# A minibinder on the basic face of a NUDIX hydrolase

The binder covers a surface rich in arginine and lysine on a NUDIX hydrolase from Paenibacillus. Short helices and loops form the site, with a proline and a tryptophan near its middle. Nothing here was measured: all structures and effects on binding come from a model.

Target sequence: MRKTDGLQVTTEGNAAGSGIRESGGSEKEREPFAEQPDSREGYVGVDGCPGGWVAVRLESGGGWQGAVYSSLAALWEACRGCSLLLIDMPIGLPSGTERRSCDGEARRLLRPWRASSIFAAPVRGVLDVGSYAEANARHKELGGRGLSRQSWALVPKIRELDALLQQEPAACGTIFEAHPELVFAGLAGSPMRGGKKTAEGYAERMAVLQQRLPEAVQVVEELMARYPRRVLARDDIVDALALAAAASAAGSRAGLQQVPETDLRDEAGLPMAIVYYAAHREQQP

Starting binder, 89 residues: MALSALGRRFRRAARRAFREVAEEDEDGAMDEEDVEDREEQFEAFLKDLQRRGKSLDSPRLADDFIAFAGRDEITDAAKAKLREALRGV

A model of the two together, with the target as the first chain:
Amino acid sequence: MRKTDGLQVTTEGNAAGSGIRESGGSEKEREPFAEQPDSREGYVGVDGCPGGWVAVRLESGGGWQGAVYSSLAALWEACRGCSLLLIDMPIGLPSGTERRSCDGEARRLLRPWRASSIFAAPVRGVLDVGSYAEANARHKELGGRGLSRQSWALVPKIRELDALLQQEPAACGTIFEAHPELVFAGLAGSPMRGGKKTAEGYAERMAVLQQRLPEAVQVVEELMARYPRRVLARDDIVDALALAAAASAAGSRAGLQQVPETDLRDEAGLPMAIVYYAAHREQQP
Amino acid sequence: MALSALGRRFRRAARRAFREVAEEDEDGAMDEEDVEDREEQFEAFLKDLQRRGKSLDSPRLADDFIAFAGRDEITDAAKAKLREALRGV
């Protein structure tokens, strides 16, 4: 089973959890490895962190779970029954000098404050190189410009996600690329002003989350207490929670907006799009 | 709200600084779009200060922008260039 994936569902004080939780009553009546689908539904937000990946899951009936996973494969195994998983990592990569239009469109939506938070996704050809110097040279050759150290720092995690999506068809229908700054802009109706690591930027983002999730402060405090900072930083939690909140608000893939609106795919067949939830549309006549 | 004459001088100095960082980047990782985004962010920061009635004539203007934007989101090279350029205004 299936039921020892580390997820536990509690209504509060899930300080002792080892990761993904099961809800008392959300589980299909299970026998050993029963064929019945896992009844643990939810909306998951995922961000990278020093320990690997942080996942925050919000339940449709209330409650939440959170954990750090050392690999994306382990995270997916724990989350595969969820309704939506939004992840702050590029899906679909350019092969040459072209840029993903989703990156440019996301930057445009974040002007003037947060556009520089969007990094262009690296070209596929740098996924298998082992040093920044080689990756930078390869990116100049294939992509017509160097590779920033910020983008290089993401490459190991991009590699994990790319491999997962090519190996797991169910993941392709569940996991979608989101960017925390665009998610905050969608939830708030305008971009966040200050950087997320500043006291003011943290307060601004938490105010947005608390409007939708009374438990937002509790989530952050409990996960910070559970993991040392060398494993999980506060802004990683805030970003994952924002992605989970957007997934929950959307309710399904159909409730998410994306940029670009056209279906563009990379050479491996993966979509090159960034999703978000546009709260201002909730009030449209 | 339009920038004052002093605000426009600071905007020009910052644009030059960000462009120089990009030109001196031997790897070519920072391009015209990156420069434009940072210029627009800085301009919006100046306009916000004006809207709030704050003086732009401050020896701390570069450091205030760096803190506002997030110290970890601006490279050390860009910080140094910005500080030098704004002192010259």

The binder meets this surface with an acidic loop, helix 2, and the end of helix 3 with the loop that follows. Each variant substitutes binder residues in the current lead, initially the starting design, and is compared with that lead.

## The loops and the acidic helix

D72G reduces predicted binding. In the loop after helix 3, the aspartate only grazes target K197, while glycine makes a backbone hydrogen bond to target Q150. The contacts do not explain the loss, though glycine may loosen the loop.

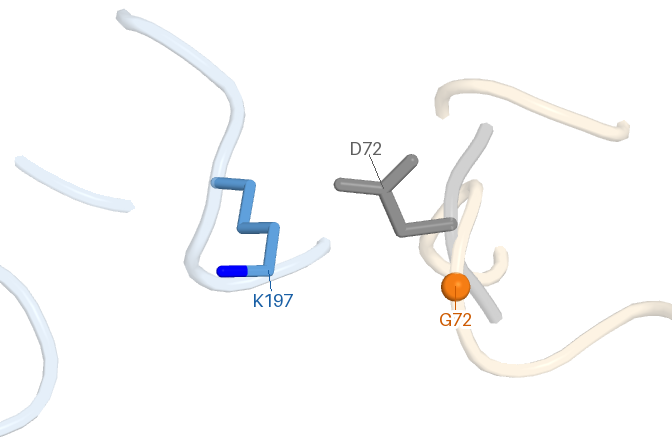
D72G beside target K197, with the old side chain gray, the new one orange and target residues blue. Here and below, any dashes link polar atoms that lie close in one sampled model; the text follows the consensus of the predictions, so the two can differ.

With D37Y, in helix 2, predicted binding is essentially unchanged, and the lead stays. Aspartate forms salt bridges with target R107 and R111 and rests against A115; tyrosine packs against the same residues. Packing apparently can stand in for charge here.

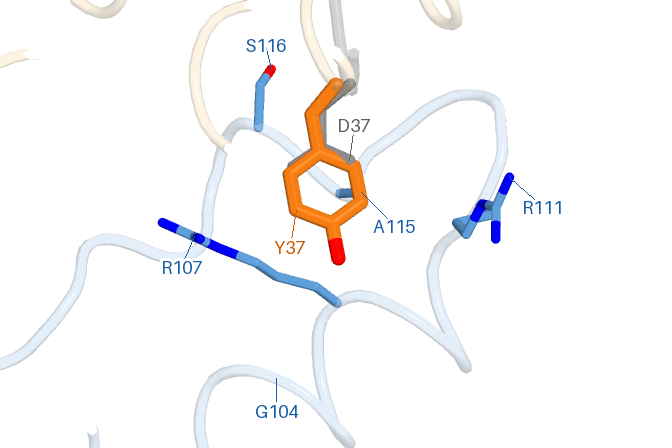
D37Y with target G104, R107, R111, A115 and S116.

Together, A2R, L6D, A29D and A77D are predicted to be harmful. Only position 29, in the acidic loop, touches the target steadily: alanine packs against target S148, whereas aspartate just brushes S148 and R149. The other substitutions could affect the binder's fold, so the cause remains open.

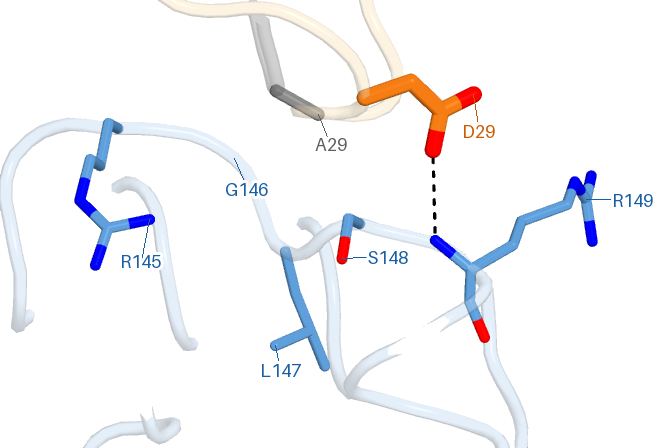
A29D with target R145 through R149.

Combining A29P, D34S, F68L and D72R greatly reduces predicted binding. Proline shifts the loop's packing from target S148 to G146, and serine gives up the salt bridge to target R107. Leucine keeps target W113 and R193 but leaves G194, while the new arginine sits against the like charge of target K197. The charge changes look unfavorable, but neither is isolated.

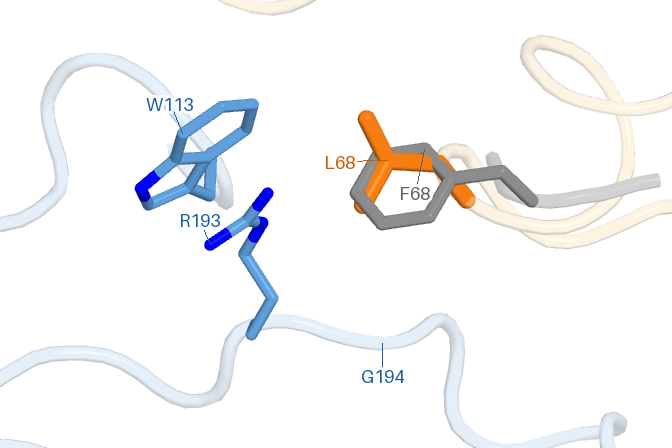
F68L with target W113, R193 and G194.

## Around the target's tryptophan

D48G is predicted to be harmful. This helix 2 aspartate pairs with target R193, and glycine makes no lasting contact. Both the missing salt bridge and glycine's poor fit to a helix may contribute.

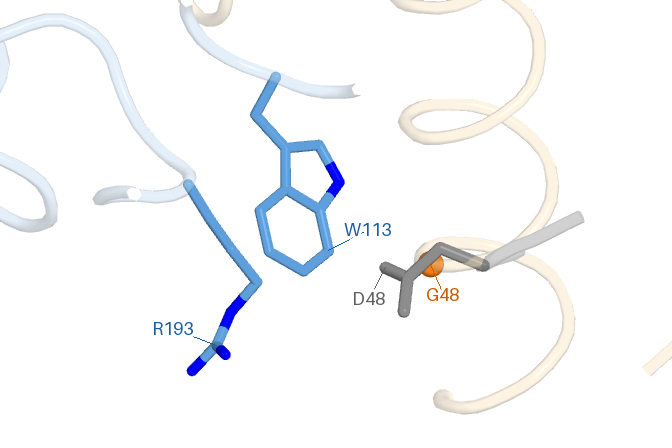
D48G with target W113 and R193.

F68V improves predicted binding and becomes the current lead. The helix 3 phenylalanine packs against target W113, R193 and G194. Valine keeps only W113 among these, retains the backbone hydrogen bond to target G195 and adds one to R114. The acidic loop also resettles, with binder D27 against target Y132, so the gain may reflect a wider adjustment.

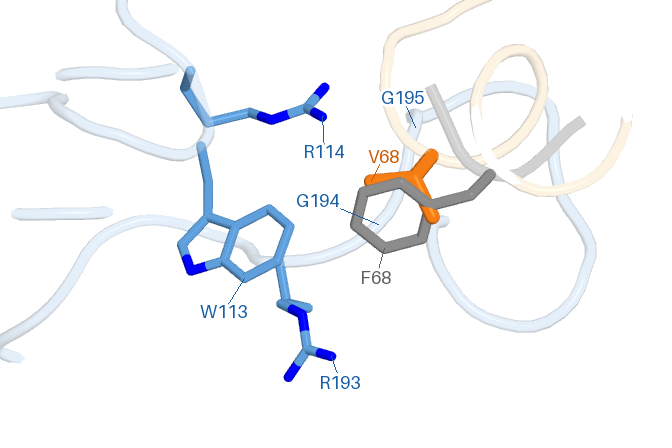
F68V with target W113, R114, R193, G194 and G195.

## The target-facing side of helix 2

Predicted binding is reduced by D37W. Like tyrosine, tryptophan replaces the salt bridges with packing on target R107, R111 and A115, but here binder D27 also loses target Y132. The larger ring may shift the binder enough to disturb its loop.

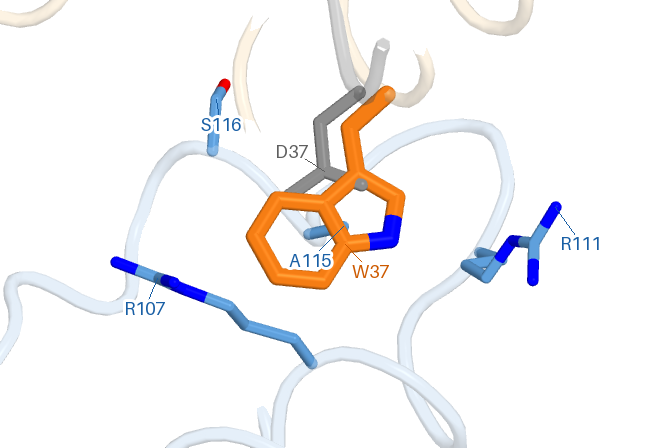
D37W with target R107, R111, A115 and S116.

A44Y is predicted to be very harmful. Alanine nestles against target P112 and W113, while tyrosine reaches only P112, and binder D48 loses its packing on W113 too. The helix probably lies too close to the target to fit a ring here.

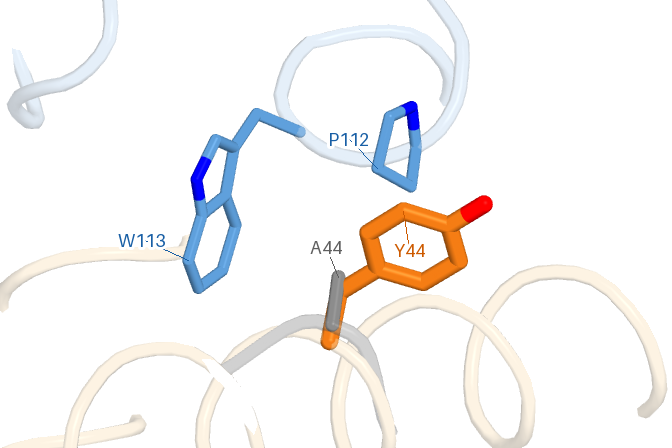
A44Y with target P112 and W113.

D34W also sharply reduces predicted binding. The salt bridge to target R107 disappears, and tryptophan finds no steady partner. Farther away, binder A44 loses target W113 and binder V68 loses its bond to target G195, suggesting that the aspartate helps position the whole binder.

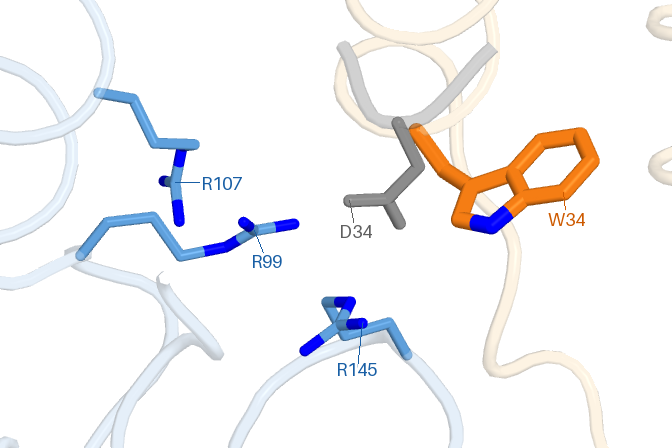
D34W with target R99, R107 and R145.

With D37I, predicted binding is improved, and this variant takes over as the current lead. Isoleucine trades the salt bridges to target R107 and R111 for packing against R107, A115 and S116. A compact hydrophobic side chain seems to suit this patch better than either ring, perhaps because neighboring binder acids already serve the arginines.

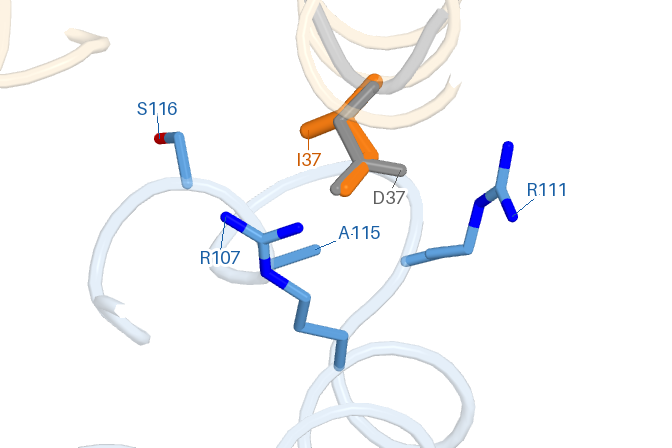
D37I with target R107, R111, A115 and S116.

A44D causes a large reduction in predicted binding. Aspartate keeps target P112 and gains a salt bridge to R111, but loses alanine's contact with W113. Binder D34 also switches from target R107 to R99. The new charge pair apparently cannot make up for the disturbed fit.

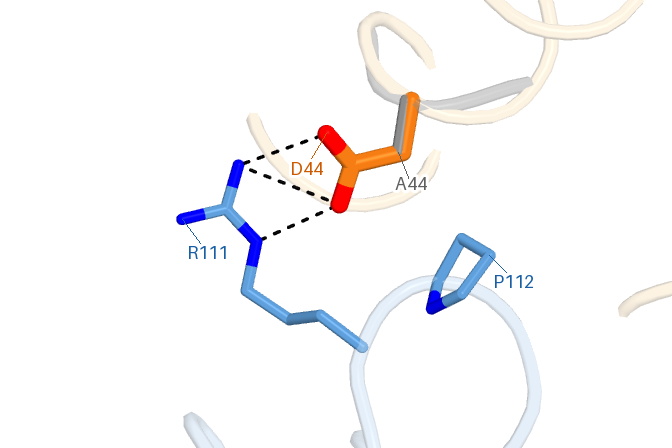
A44D with target R111 and P112, the old binder laid onto the new pose.

## Helix 3 and the flanking contacts

The reversion V68F is predicted to be harmless, with no clear gain, so the lead keeps valine. Both residues pack against target W113 and hydrogen-bond to R114 through the backbone, although phenylalanine lacks the bond to G195. Valine's earlier advantage may therefore depend on the surrounding sequence, which now includes I37.

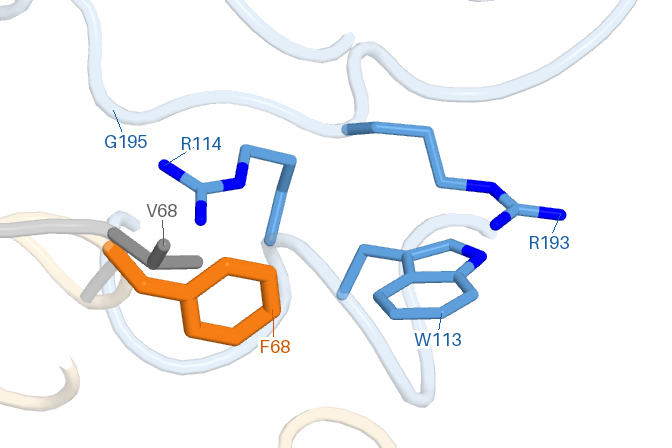
V68F with target W113, R114, R193 and G195.

The combination of D27F, A29I, E40L and A44E reduces predicted binding. Phenylalanine packs against target N136, K140 and G146 but gives up hydrogen bonds to Y132 and N136 and a salt bridge to K140. Leucine keeps the packing on target R111 without the charge pair. Isoleucine adds target L147 to the loop's contacts, and glutamate still touches target P112 and W113. The lost polar contacts are a plausible cause, though no substitution can be singled out.

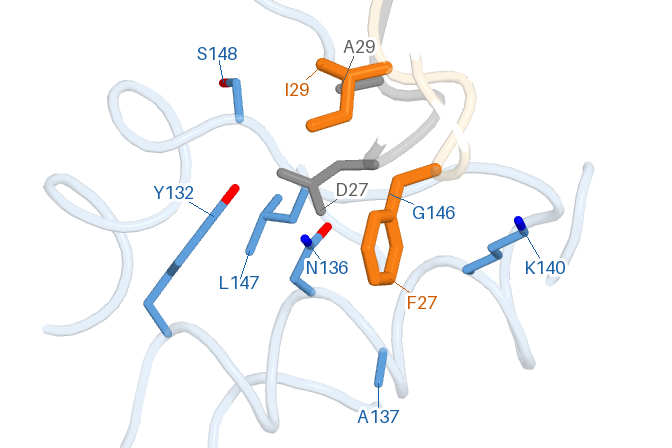
D27F and A29I with target Y132, N136, A137, K140, G146, L147 and S148.

E36P is predicted to be severely harmful. The glutamate has no steady target contact, yet with proline the model cannot place the binder confidently. Proline lacks the backbone NH that a helix needs, so it probably distorts helix 2, which carries much of the interface.

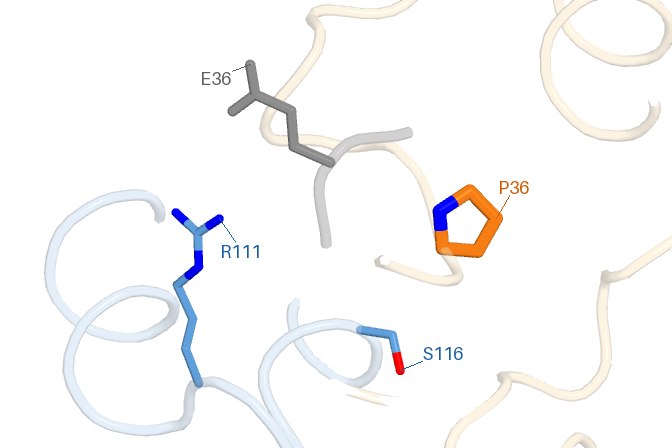
E36P with target R111 and S116, the variant laid onto the earlier design's pose.

Predicted binding falls steeply when D34Y, D48S, D72Q and E73S are made together. Positions 34, 48 and 73 all lose touch with the target, giving up salt bridges to its R107, R145 and R193, packing on W113 and a hydrogen bond to S117. Glutamine still lies against target K197 but cannot form a salt bridge. Removing so much negative charge likely suits this basic surface poorly, consistent with the single substitutions at 34 and 48.

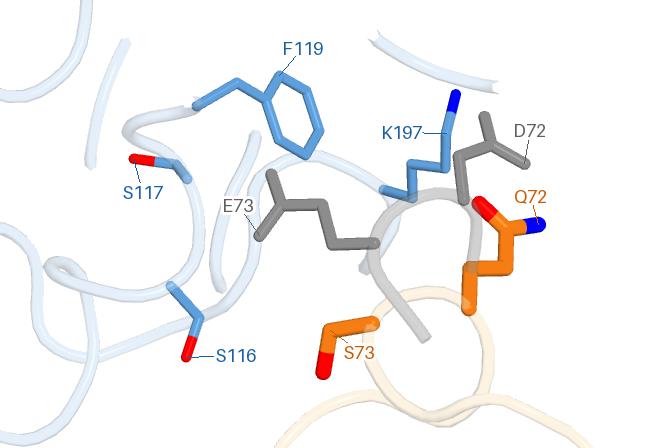
D72Q and E73S with target S116, S117, F119 and K197.

As a group, D31E, R71P, D72E and T75S improve predicted binding and are carried into the current lead. The longer E31 keeps the salt bridge to target R99 and also reaches R145. E72 still packs against target K197, losing that salt bridge but gaining a backbone hydrogen bond to Q150. Position 71 makes no steady contact before or after, and serine drops threonine's faint touch on Q150. Longer reach or a loop stiffened by proline could help, but the credit cannot be divided.

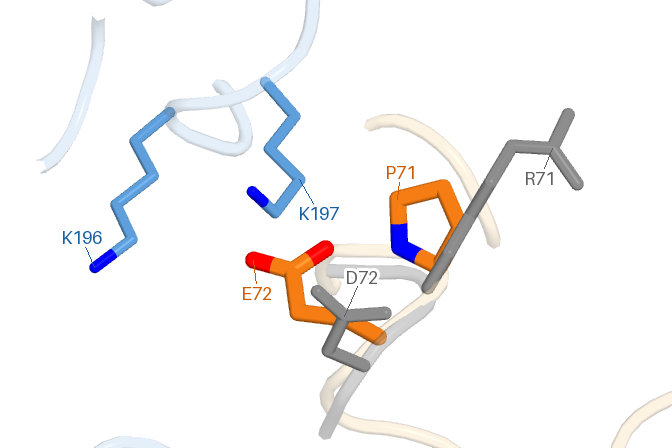
D72E and R71P with target K196 and K197.

A variant carrying A29P, A44V, D48K and A67K shows greatly reduced predicted binding. Proline loses the packing on target G146, L147 and S148, and valine keeps target W113 but not P112. K48 gives up target W113 and the R193 salt bridge, while K67 loses the backbone bond to target G195. Crowding and added positive charge may both contribute.

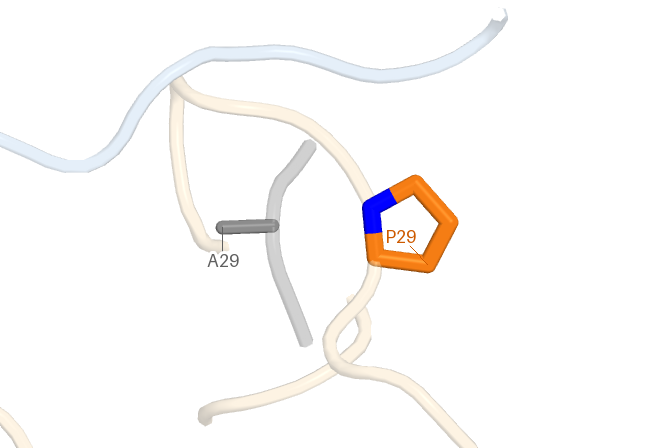
A29P, with the old binder laid onto the new pose and no target residue close enough to be drawn.

## What this surface favors

The best design overall carries D31E, D37I, F68V, R71P, D72E and T75S. Its predicted binding is greatly improved over the start, and its interface is modelled with confidence.

Best design: MALSALGRRFRRAARRAFREVAEEDEDGAMEEEDVEIREEQFEAFLKDLQRRGKSLDSPRLADDFIAVAGPEEISDAAKAKLREALRGV

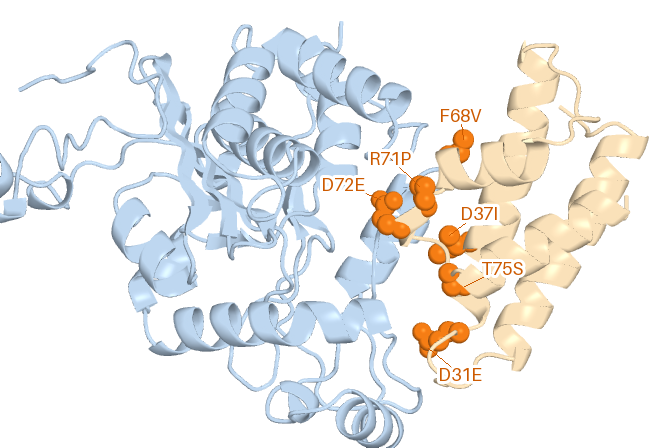
The final complex, with the target pale blue, the binder pale orange and side chains that differ from the start as orange spheres.

The predictions favor acidic side chains facing the target's arginines: binder E31 to R99 and R145, E33 to R107 and R111, D34 to R107, E40 to R111, and D48 to R193. Single substitutions support D34 and D48 most directly.

Among these charges, the model prefers compact nonpolar residues. Binder I37 covers target R107, A115 and S116, and binder A44 fits against target P112 and W113. Binder V68 also rests on W113, although phenylalanine does about as well once I37 is present. Polar and backbone contacts complete the site, from binder D27 to target Y132, Q41 to W113 and S116, A67 and V68 to G195, and E73 to S117.

The predictions argue against enlarging A44, removing the acids at 34 or 48, and placing tryptophan at 37, glycine at 72 or proline at 36 within helix 2. Adding positive charge at the interface also looks unfavorable, though that evidence comes only from combined substitutions.